Reading a nanobody interface on a Clostridium DUF4280 protein

The surface this nanobody covers is made mostly of loops, with a few strand residues beside them, and it mixes acidic and polar side chains with glycines that leave the backbone accessible. It belongs to a DUF4280 domain-containing protein from Clostridium, possibly a single domain of it. Every structure and binding outcome here comes from computation, and none from measurement.

Target sequence: MAKIYVVRGAKIRCSLGSMDSRIMIPVSHGVYAAEKPVLNINDYKEGQNITHFGICKKTGEPCSPKITGPWDGGQENDFIENVPALRDNCTTNCSCGGEISIVHHDQTPG

Starting nanobody: QVQLQESGGGLVQAGGSLRLSCAASGNTSNIYKWGWYRQAPGKEREFVASINKDGRLSYADSVKGRFTISRDNAKNTVYLQMNSLKPEDTAVYYCAVKAYSSYDSYYSIRYWGQGTQVTVSS

Modelled complex:
């Protein structure tokens, strides 16, 4: 089966956010899929990988996410810098209570 | 397939305590994350607490210091001990688990319980 890795620019969503964001990686880990840097489960740092999701539905204020920990559900047998690669079904959480997920889009040929 | 059964909800006065339980049945060997979520009327469902197979704990700020997640691996059960309850904690509480797929160990599936009502009166 084809593995679905997450690369720079993938769309991410917070369940309590008003708008989607894009996952970032300022400095590549050195692994690429389709010429884009591949991320790992440690790429959850505020202001580097995850920025904001508009207005928070819980607080009514601009989103300033504090991420509770690494993404879960990573590729357990495929390591980038000694941790699992980030997959399209991984999630993490904002300490405000939002769940952050990767909005993946199955690309069909043709 | 994993089935989840929550219990322990009810009516409690502010300042009180409740302990929620969630028993997992079915094919439970591939579960790697257990969690509690809640949804109050008219609001979005929110994360409350989680525990990973490696023991990593996570809590939403609104419950830190008051709620404790734990699990009993022998009983396939996860618990949420809720202390110092506030009216703001009133919600339907959902148990959820993530398990790796038996067809592809690199994919995971989320299963949800039916929810249990917690009501905290002032």
């Amino acid at each position: 089966m084809a593995k679905i890795y997450v690369v720079r620019g993938a769309k991410i969503r917070c369940s309590l956010g008003s708008m989607d964001s894009r996952i970032m990686i300022p400095v590549s880990h050195g692994v690429y899929a389709a010429e884009k840097p591949v991320l790992n489960i440690n790429d959850y740092k505020e202001g580097q990988n995850i920025t904001h999701f508009g207005i928070c539905k819980k607080t009514g204020e601009p989103c300033s996410p504090k991420i509770t920990g690494p993404w879960d559900g990573g590729q357990e047998n495929d390591f980038i810098e000694n941790v699992p690669a980030l997959r399209d079904n991984c999630t993490t959480n904002c300490s405000c209570g939002g769940e952050i997920s990767i909005v993946h889009h199955d690309q069909t040929p043709g | 397939q994993v089935q989840l059964q929550e219990s322990g909800g009810g009516l409690v006065q502010a300042g009180g305590s409740l302990r929620l339980s969630c028993a997992a049945s079915g094919n439970t060997s591939n579960i790697y994350k257990w969690g509690w979520y809640r949804q109050a009327p008219g609001k979005e469902r929110e994360f409350v607490a989680s525990i990973n197979k490696d023991g990593r704990l996570s809590y939403a700020d609104s419950v830190k210091g008051r709620f404790t997640i734990s699990r009993d691996n022998a009983k396939n059960t996860v618990y949420l001990q809720m202390n110092s309850l506030k009216p703001e904690d009133t919600a339907v509480y959902y148990c959820a688990v993530k398990a790796y797929s038996s067809y592809d160990s690199y994919y995971s599936i989320r299963y949800w319980g039916q929810g249990t009502q917690v009501t905290v009166s002032s």

Numbering runs sequentially along each chain, without an antibody scheme. At the outset, the nanobody's CDR1 meets the target's Asp72 and Gly73, CDR2 reaches Pro70, and CDR3 spreads across Asp72, Glu76, Asn89, Thr91 and Glu99. The framework lies against the target's Lys57, Lys58, Ser95 and Gly97. All mutations are in the nanobody, and each design is compared with the baseline, the best design so far.

After p.Ser108Asn in CDR3, how well does the nanobody bind?

Prediction: Probably about as well as before. Ser108 hydrogen-bonds to the target's Asn89, and the slightly larger asparagine does too, while also resting against it. Meanwhile the nanobody's Tyr106 loses contact with the target's Asn77. Gain and loss may cancel, and the baseline stays.

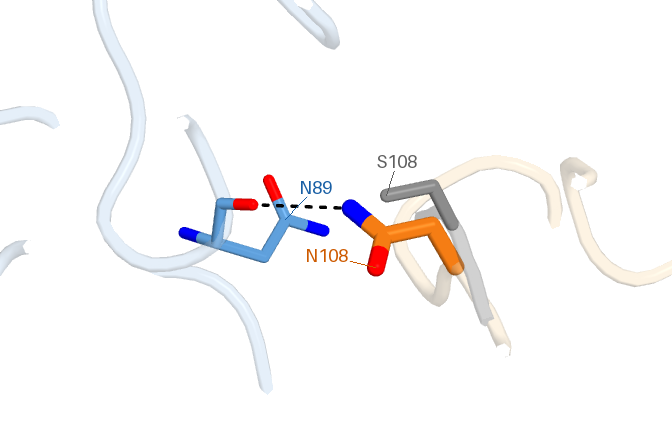
Close-up of p.Ser108Asn by the target's Asn89, with the old side chain gray, the new one orange and target residues blue. Dashes in these pictures mark polar contacts in a single prediction; the text counts only contacts that most of the models share.

Does a design with p.Arg56Tyr in CDR2 and p.Tyr106Lys in CDR3 retain, exceed or fall short of the baseline's binding?

Prediction: It retains it. Tyr56 keeps arginine's contact with the target's Pro70, adds Gly69 and hydrogen-bonds to the Thr68 backbone. Lys106 gives up tyrosine's contacts with the target's Lys3, Gln75 and Asn77, keeping only a backbone hydrogen bond to Arg87. The mutations may offset each other or both be harmless; neither is kept.

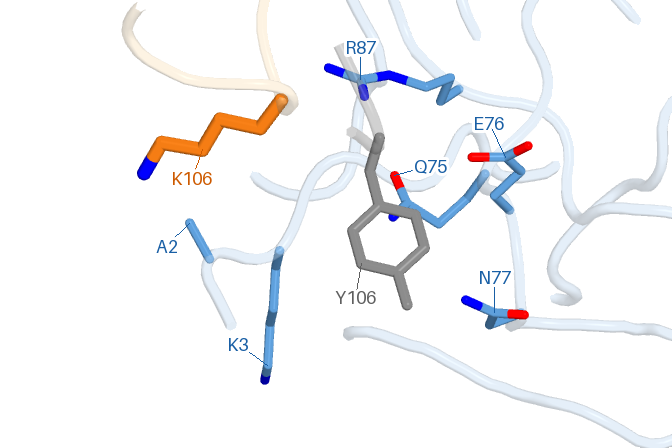
The p.Tyr106Lys mutation with the target's Lys3, Gln75, Asn77 and Arg87.

Would p.Tyr106Asn alone make binding weaker or stronger?

Prediction: Probably neither. Asn106 still touches the target's Lys3, hydrogen-bonds to Gln75 and keeps the backbone bond to Arg87. Its contact with Asn77 goes, as does the nanobody's Tyr100 contact with the target's Glu76. The ring at 106 seems dispensable here, though the baseline keeps it.

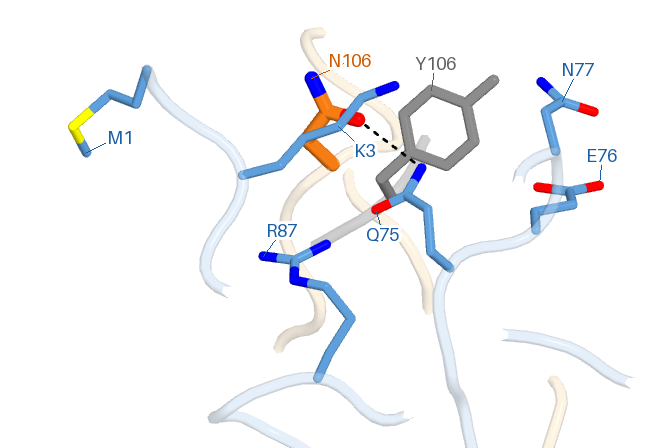
The p.Tyr106Asn mutation among the target's Lys3, Gln75, Asn77 and Arg87.

Does binding get worse or better with p.Tyr32Met and p.Lys33Asn together in CDR1?

Prediction: Better, most likely. Tyr32 lies against the target's Asp72 and Gly73, whereas methionine only grazes Gly73. Asn33 stays against Asp72 but cannot form lysine's salt bridge. The nanobody's Tyr37 also loses its hydrogen bond to the target's Glu99. These losses do not explain the gain, and neither mutation can be credited alone. Both enter the new baseline.

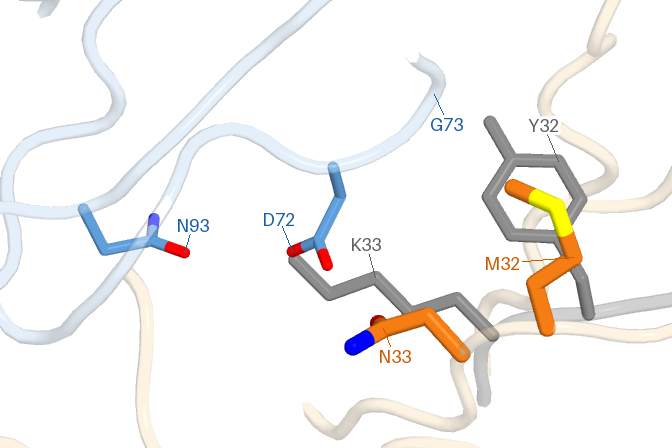
The p.Tyr32Met and p.Lys33Asn mutations near the target's Asp72, Gly73 and Asn93.

How well does the nanobody bind after p.Tyr100Lys in CDR3?

Prediction: Probably less well than before. Tyr100 rests against the target's Glu76 and hydrogen-bonds to it and to the Gly74 backbone. Lysine trades all this for a salt bridge with Glu76. An exposed charge pair competes with water, so it plausibly repays less than a fitted ring. Tyrosine stays.

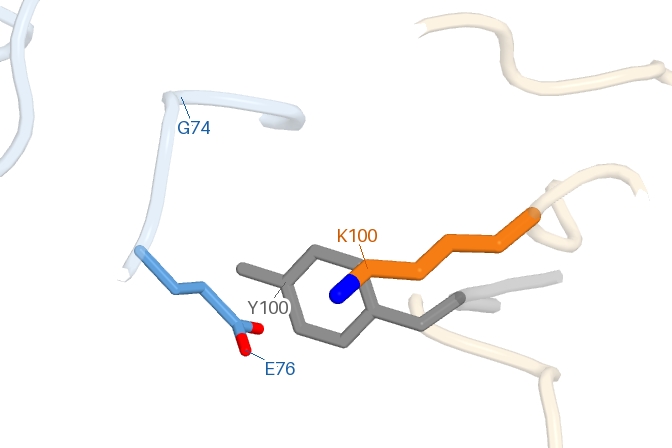
The p.Tyr100Lys mutation beside the target's Gly74 and Glu76.

With p.Arg56Ser, is the baseline's binding retained, exceeded or not reached?

Prediction: The design falls far short. Arg56 lies against the target's Pro70, but the serine variant cannot be placed reliably on the target, so its contacts are unknown. Since tyrosine is tolerated in the earlier pair, reach and surface area probably matter more here than charge.

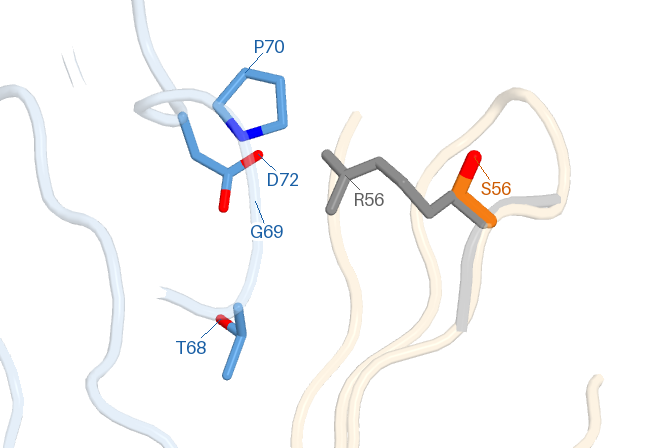
The p.Arg56Ser variant laid onto the baseline's pose, near the target's Thr68, Gly69 and Pro70.

Would p.Arg110Ile in CDR3 weaken binding or strengthen it?

Prediction: Weaken it greatly, most likely. Arg110 forms a salt bridge with the target's Glu99 and a hydrogen bond to Thr91. No dependable complex emerges with isoleucine, whose hydrocarbon side chain can do neither and would presumably leave those polar groups unpartnered.

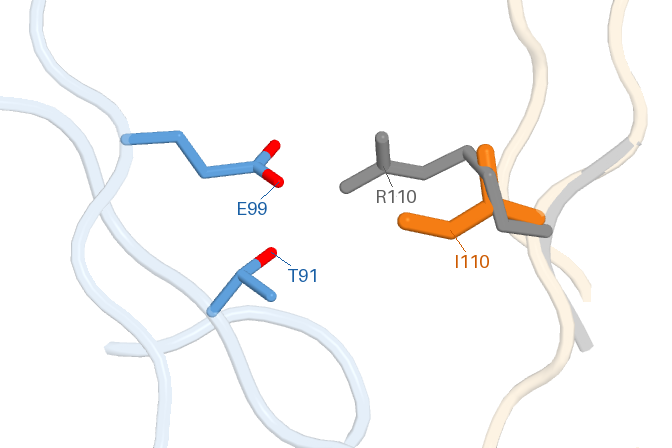
The p.Arg110Ile variant overlaid on the baseline's pose, with the target's Thr91 and Glu99.

Is binding worse or better with p.Ser58Glu in CDR2?

Prediction: Much worse, most likely. Ser58 sits against the target's Thr68, and with glutamate the binding arrangement becomes uncertain. A longer, charged side chain may not fit where the chains approach so closely. Serine stays.

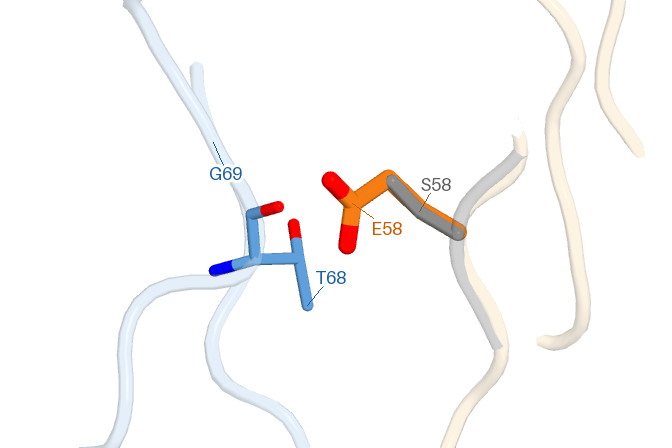
The p.Ser58Glu variant set in the baseline's pose, by the target's Thr68 and Gly69.

After p.Ser108Arg, how does the nanobody fare?

Prediction: It probably binds less well. Arginine abandons serine's hydrogen bonds to the target's Asn89 and reaches to Asp72 for a salt bridge and a bond to its backbone. The nanobody's Lys98 also gains a salt bridge with Asp72 but loses its bond to the Asn89 backbone. Extra charge pairing apparently cannot replace the hold on Asn89, and the mutation is dropped.

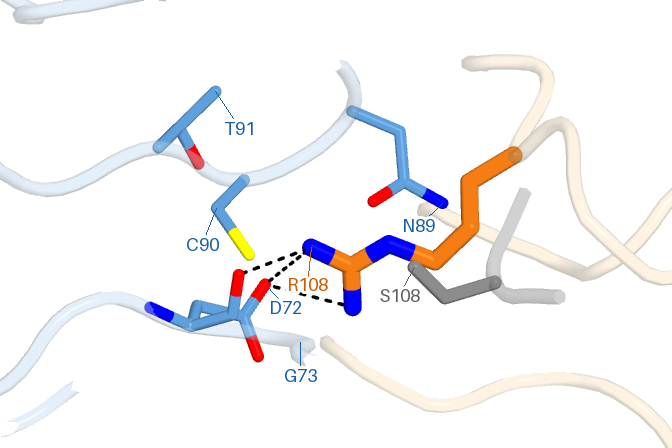
The p.Ser108Arg mutation with the target's Asp72, Gly73, Asn89 and Thr91.

Does p.Ser58Tyr with p.Tyr106Thr match, exceed or fall short of the baseline?

Prediction: It falls short by a wide margin. In the baseline, Ser58 touches the target's Thr68, and Tyr106 touches Glu76 and Asn77; the variant yields no trustworthy complex. Crowding at 58 is the likelier cause, given the glutamate result and the earlier tolerance at 106, but this pair cannot settle it.

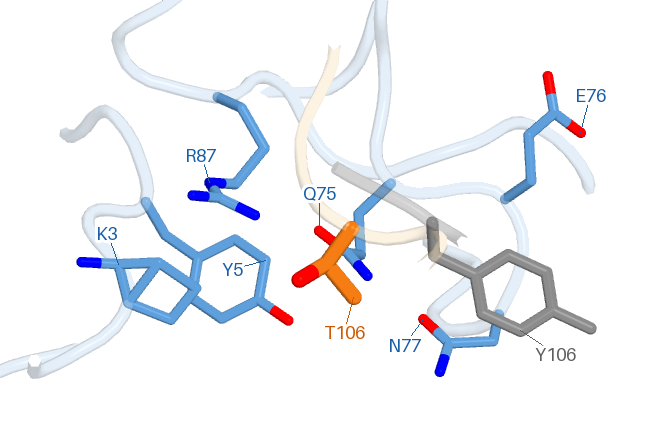
The p.Tyr106Thr mutation laid onto the baseline's pose, near the target's Gln75, Glu76, Asn77 and Arg87.

Would a design with p.Lys98Arg in CDR3 bind more weakly or more strongly?

Prediction: More strongly, most likely. In the baseline, Lys98 touches the target's Asp72 and hydrogen-bonds to Thr91 and to the backbones of Asp72 and Asn89. Arginine keeps the Asn89 and Thr91 bonds, swaps the Asp72 backbone bond for a salt bridge and adds contact with Gly73. Its broad guanidinium group seems better able to serve these partners at once. This becomes the baseline.

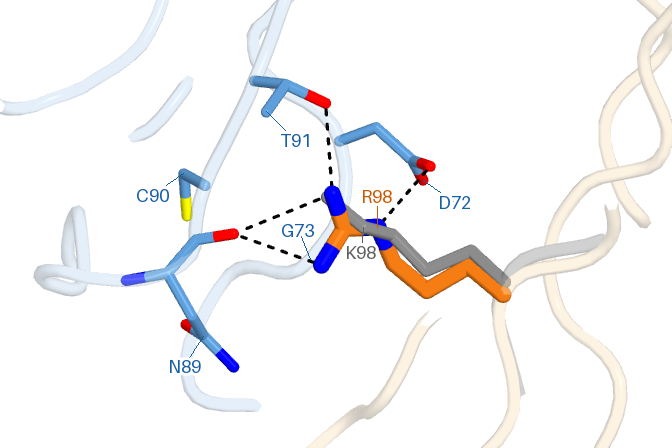
The p.Lys98Arg mutation among the target's Asp72, Gly73, Asn89 and Thr91.

Do p.Tyr106Arg and p.Arg110Asp together change binding for worse or for better?

Prediction: Far worse, most likely. The baseline's Tyr106 touches the target's Asn77 and its Arg110 pairs with Glu99, while the variant's placement is unresolved. Aspartate would face Glu99 with a like charge. That suspicion fits the isoleucine result, although Arg106 may contribute. Both are dropped.

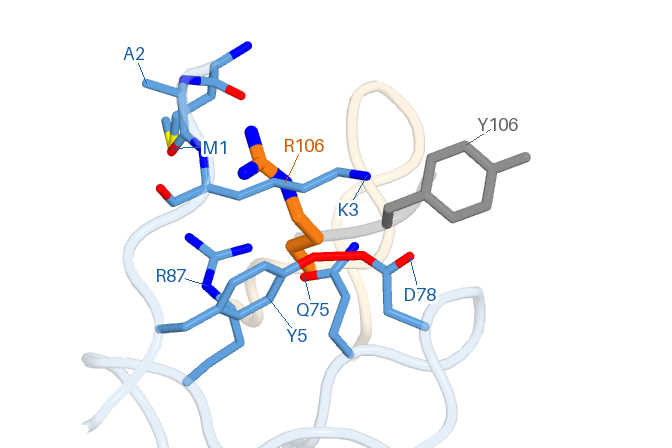
The p.Tyr106Arg mutation overlaid on the baseline's pose, near the target's Lys3, Gln75, Asp78 and Arg87.

How well does the nanobody bind once it carries p.Arg98Trp?

Prediction: Probably far less well. Arg98 links the target's Asp72 and Gly73 with Asn89 and Thr91, and tryptophan leaves no convincing bound arrangement. A rigid, uncharged ring system presumably suits this polar spot poorly, where lysine and arginine both serve. Arginine stays.

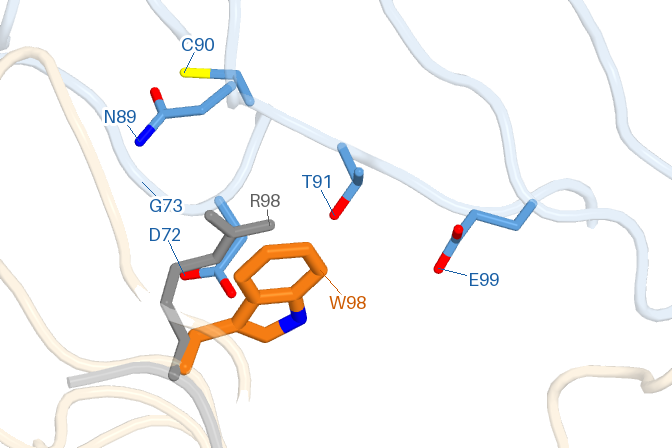
The p.Arg98Trp variant set in the baseline's pose, with the target's Asp72, Gly73, Asn89 and Thr91.

On the present baseline, does p.Ser108Asn retain, exceed or fall short of the existing binding?

Prediction: It exceeds it. Asparagine preserves serine's hydrogen bonds to the target's Asn89 and now also reaches the Gly73 backbone, while the nanobody's Ser58 gains a bond to the target's Thr68 backbone. The same mutation makes little difference in the starting design, so the changes at 32, 33 and 98 may position it to bridge the two loops. It joins the baseline.

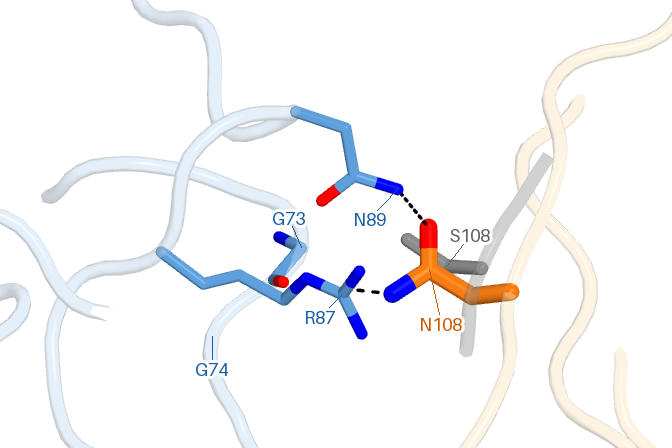
The p.Ser108Asn mutation with the target's Gly73, Gly74, Arg87 and Asn89.

Would p.Arg56Asn combined with p.Tyr100Glu give weaker or stronger binding?

Prediction: Much weaker, most likely. The baseline's Arg56 touches the target's Pro70 and bonds to the Thr68 backbone, while Tyr100 covers Gly73 and Glu76 and bonds to the Gly74 backbone. The variant cannot be positioned with any certainty. Asparagine may be too short, glutamate may repel Glu76, or both. Neither is kept.

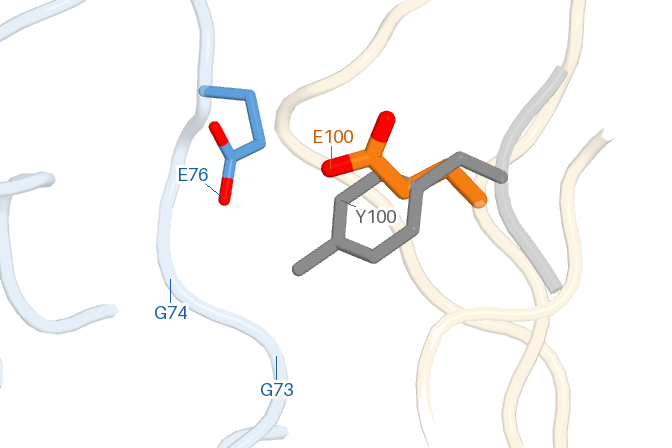
The p.Tyr100Glu mutation laid onto the baseline's pose, by the target's Gly73, Gly74 and Glu76.

Does p.Asn108Ala make binding worse or better?

Prediction: Much worse, most likely. Alanine keeps the backbone hydrogen bond to the target's Asn89 but loses the side-chain bonds to Asn89 and Gly73. The nanobody shifts, its Arg98 leaving the target's Gly73 and its Ser58 losing the bond to Thr68. A compact polar side chain here appears to steady the wider interface, so asparagine stays.

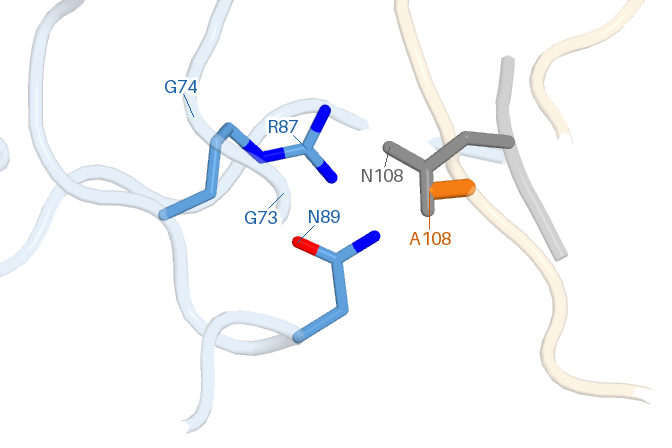
The p.Asn108Ala mutation near the target's Gly73, Gly74, Arg87 and Asn89.

After p.Arg56Asn and p.Tyr59Ser, both in CDR2, how well does the nanobody bind?

Prediction: Probably far less well than before. Arg56 engages the target's Thr68 and Pro70, whereas Tyr59 only brushes Thr68, and the variant gives no reliable complex. Shortening residue 56 is the natural suspect, as with serine, but Tyr59 could support the loop's shape. Both mutations are dropped.

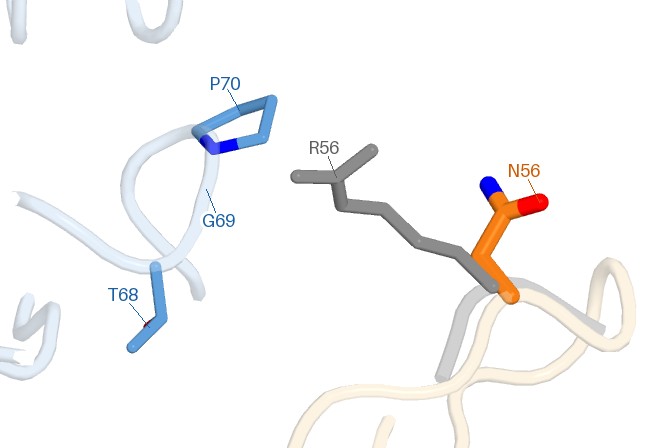
The p.Arg56Asn mutation overlaid on the baseline's pose, with the target's Thr68, Gly69 and Pro70.

The best design overall carries p.Tyr32Met, p.Lys33Asn, p.Lys98Arg and p.Ser108Asn. It is predicted to bind far better than the starting nanobody, with a confidently modelled interface.

Final nanobody: QVQLQESGGGLVQAGGSLRLSCAASGNTSNIMNWGWYRQAPGKEREFVASINKDGRLSYADSVKGRFTISRDNAKNTVYLQMNSLKPEDTAVYYCAVRAYSSYDSYYNIRYWGQGTQVTVSS

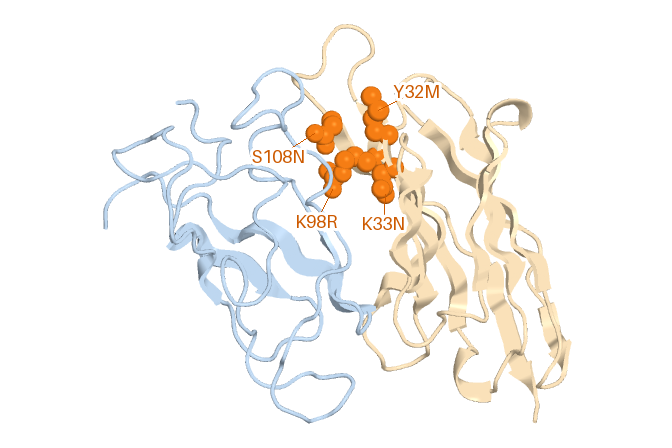
The whole final complex, with the target pale blue, the nanobody pale orange and side chains that differ from the start as orange spheres.

For this target, the predictions favor a CDR3 that ties neighboring loops together. That means arginine at nanobody position 98, spanning the target's Asp72, Asn89 and Thr91, and asparagine at 108, linking Gly73 with Asn89. They also favor arginine at 110 opposite the target's Glu99 and tyrosine at 100 against Glu76. In CDR2, they favor a long or large side chain at 56 to reach the target's Pro70, and a small serine at 58 beside Thr68. Met32 and Asn33 are supported only as a pair, and 106 looks comparatively permissive. The nanobody's Glu44, Glu46, Phe47 and Asp61 contact the target's Lys57, Lys58, Gly97 and Ser95 in both the starting and final models, but are never mutated.

The predictions argue against shortening 56, enlarging 58, putting tryptophan at 98, removing the positive charge at 110, or using alanine or arginine at 108. They also caution against adding a salt bridge at the expense of well-placed hydrogen bonds and close contact.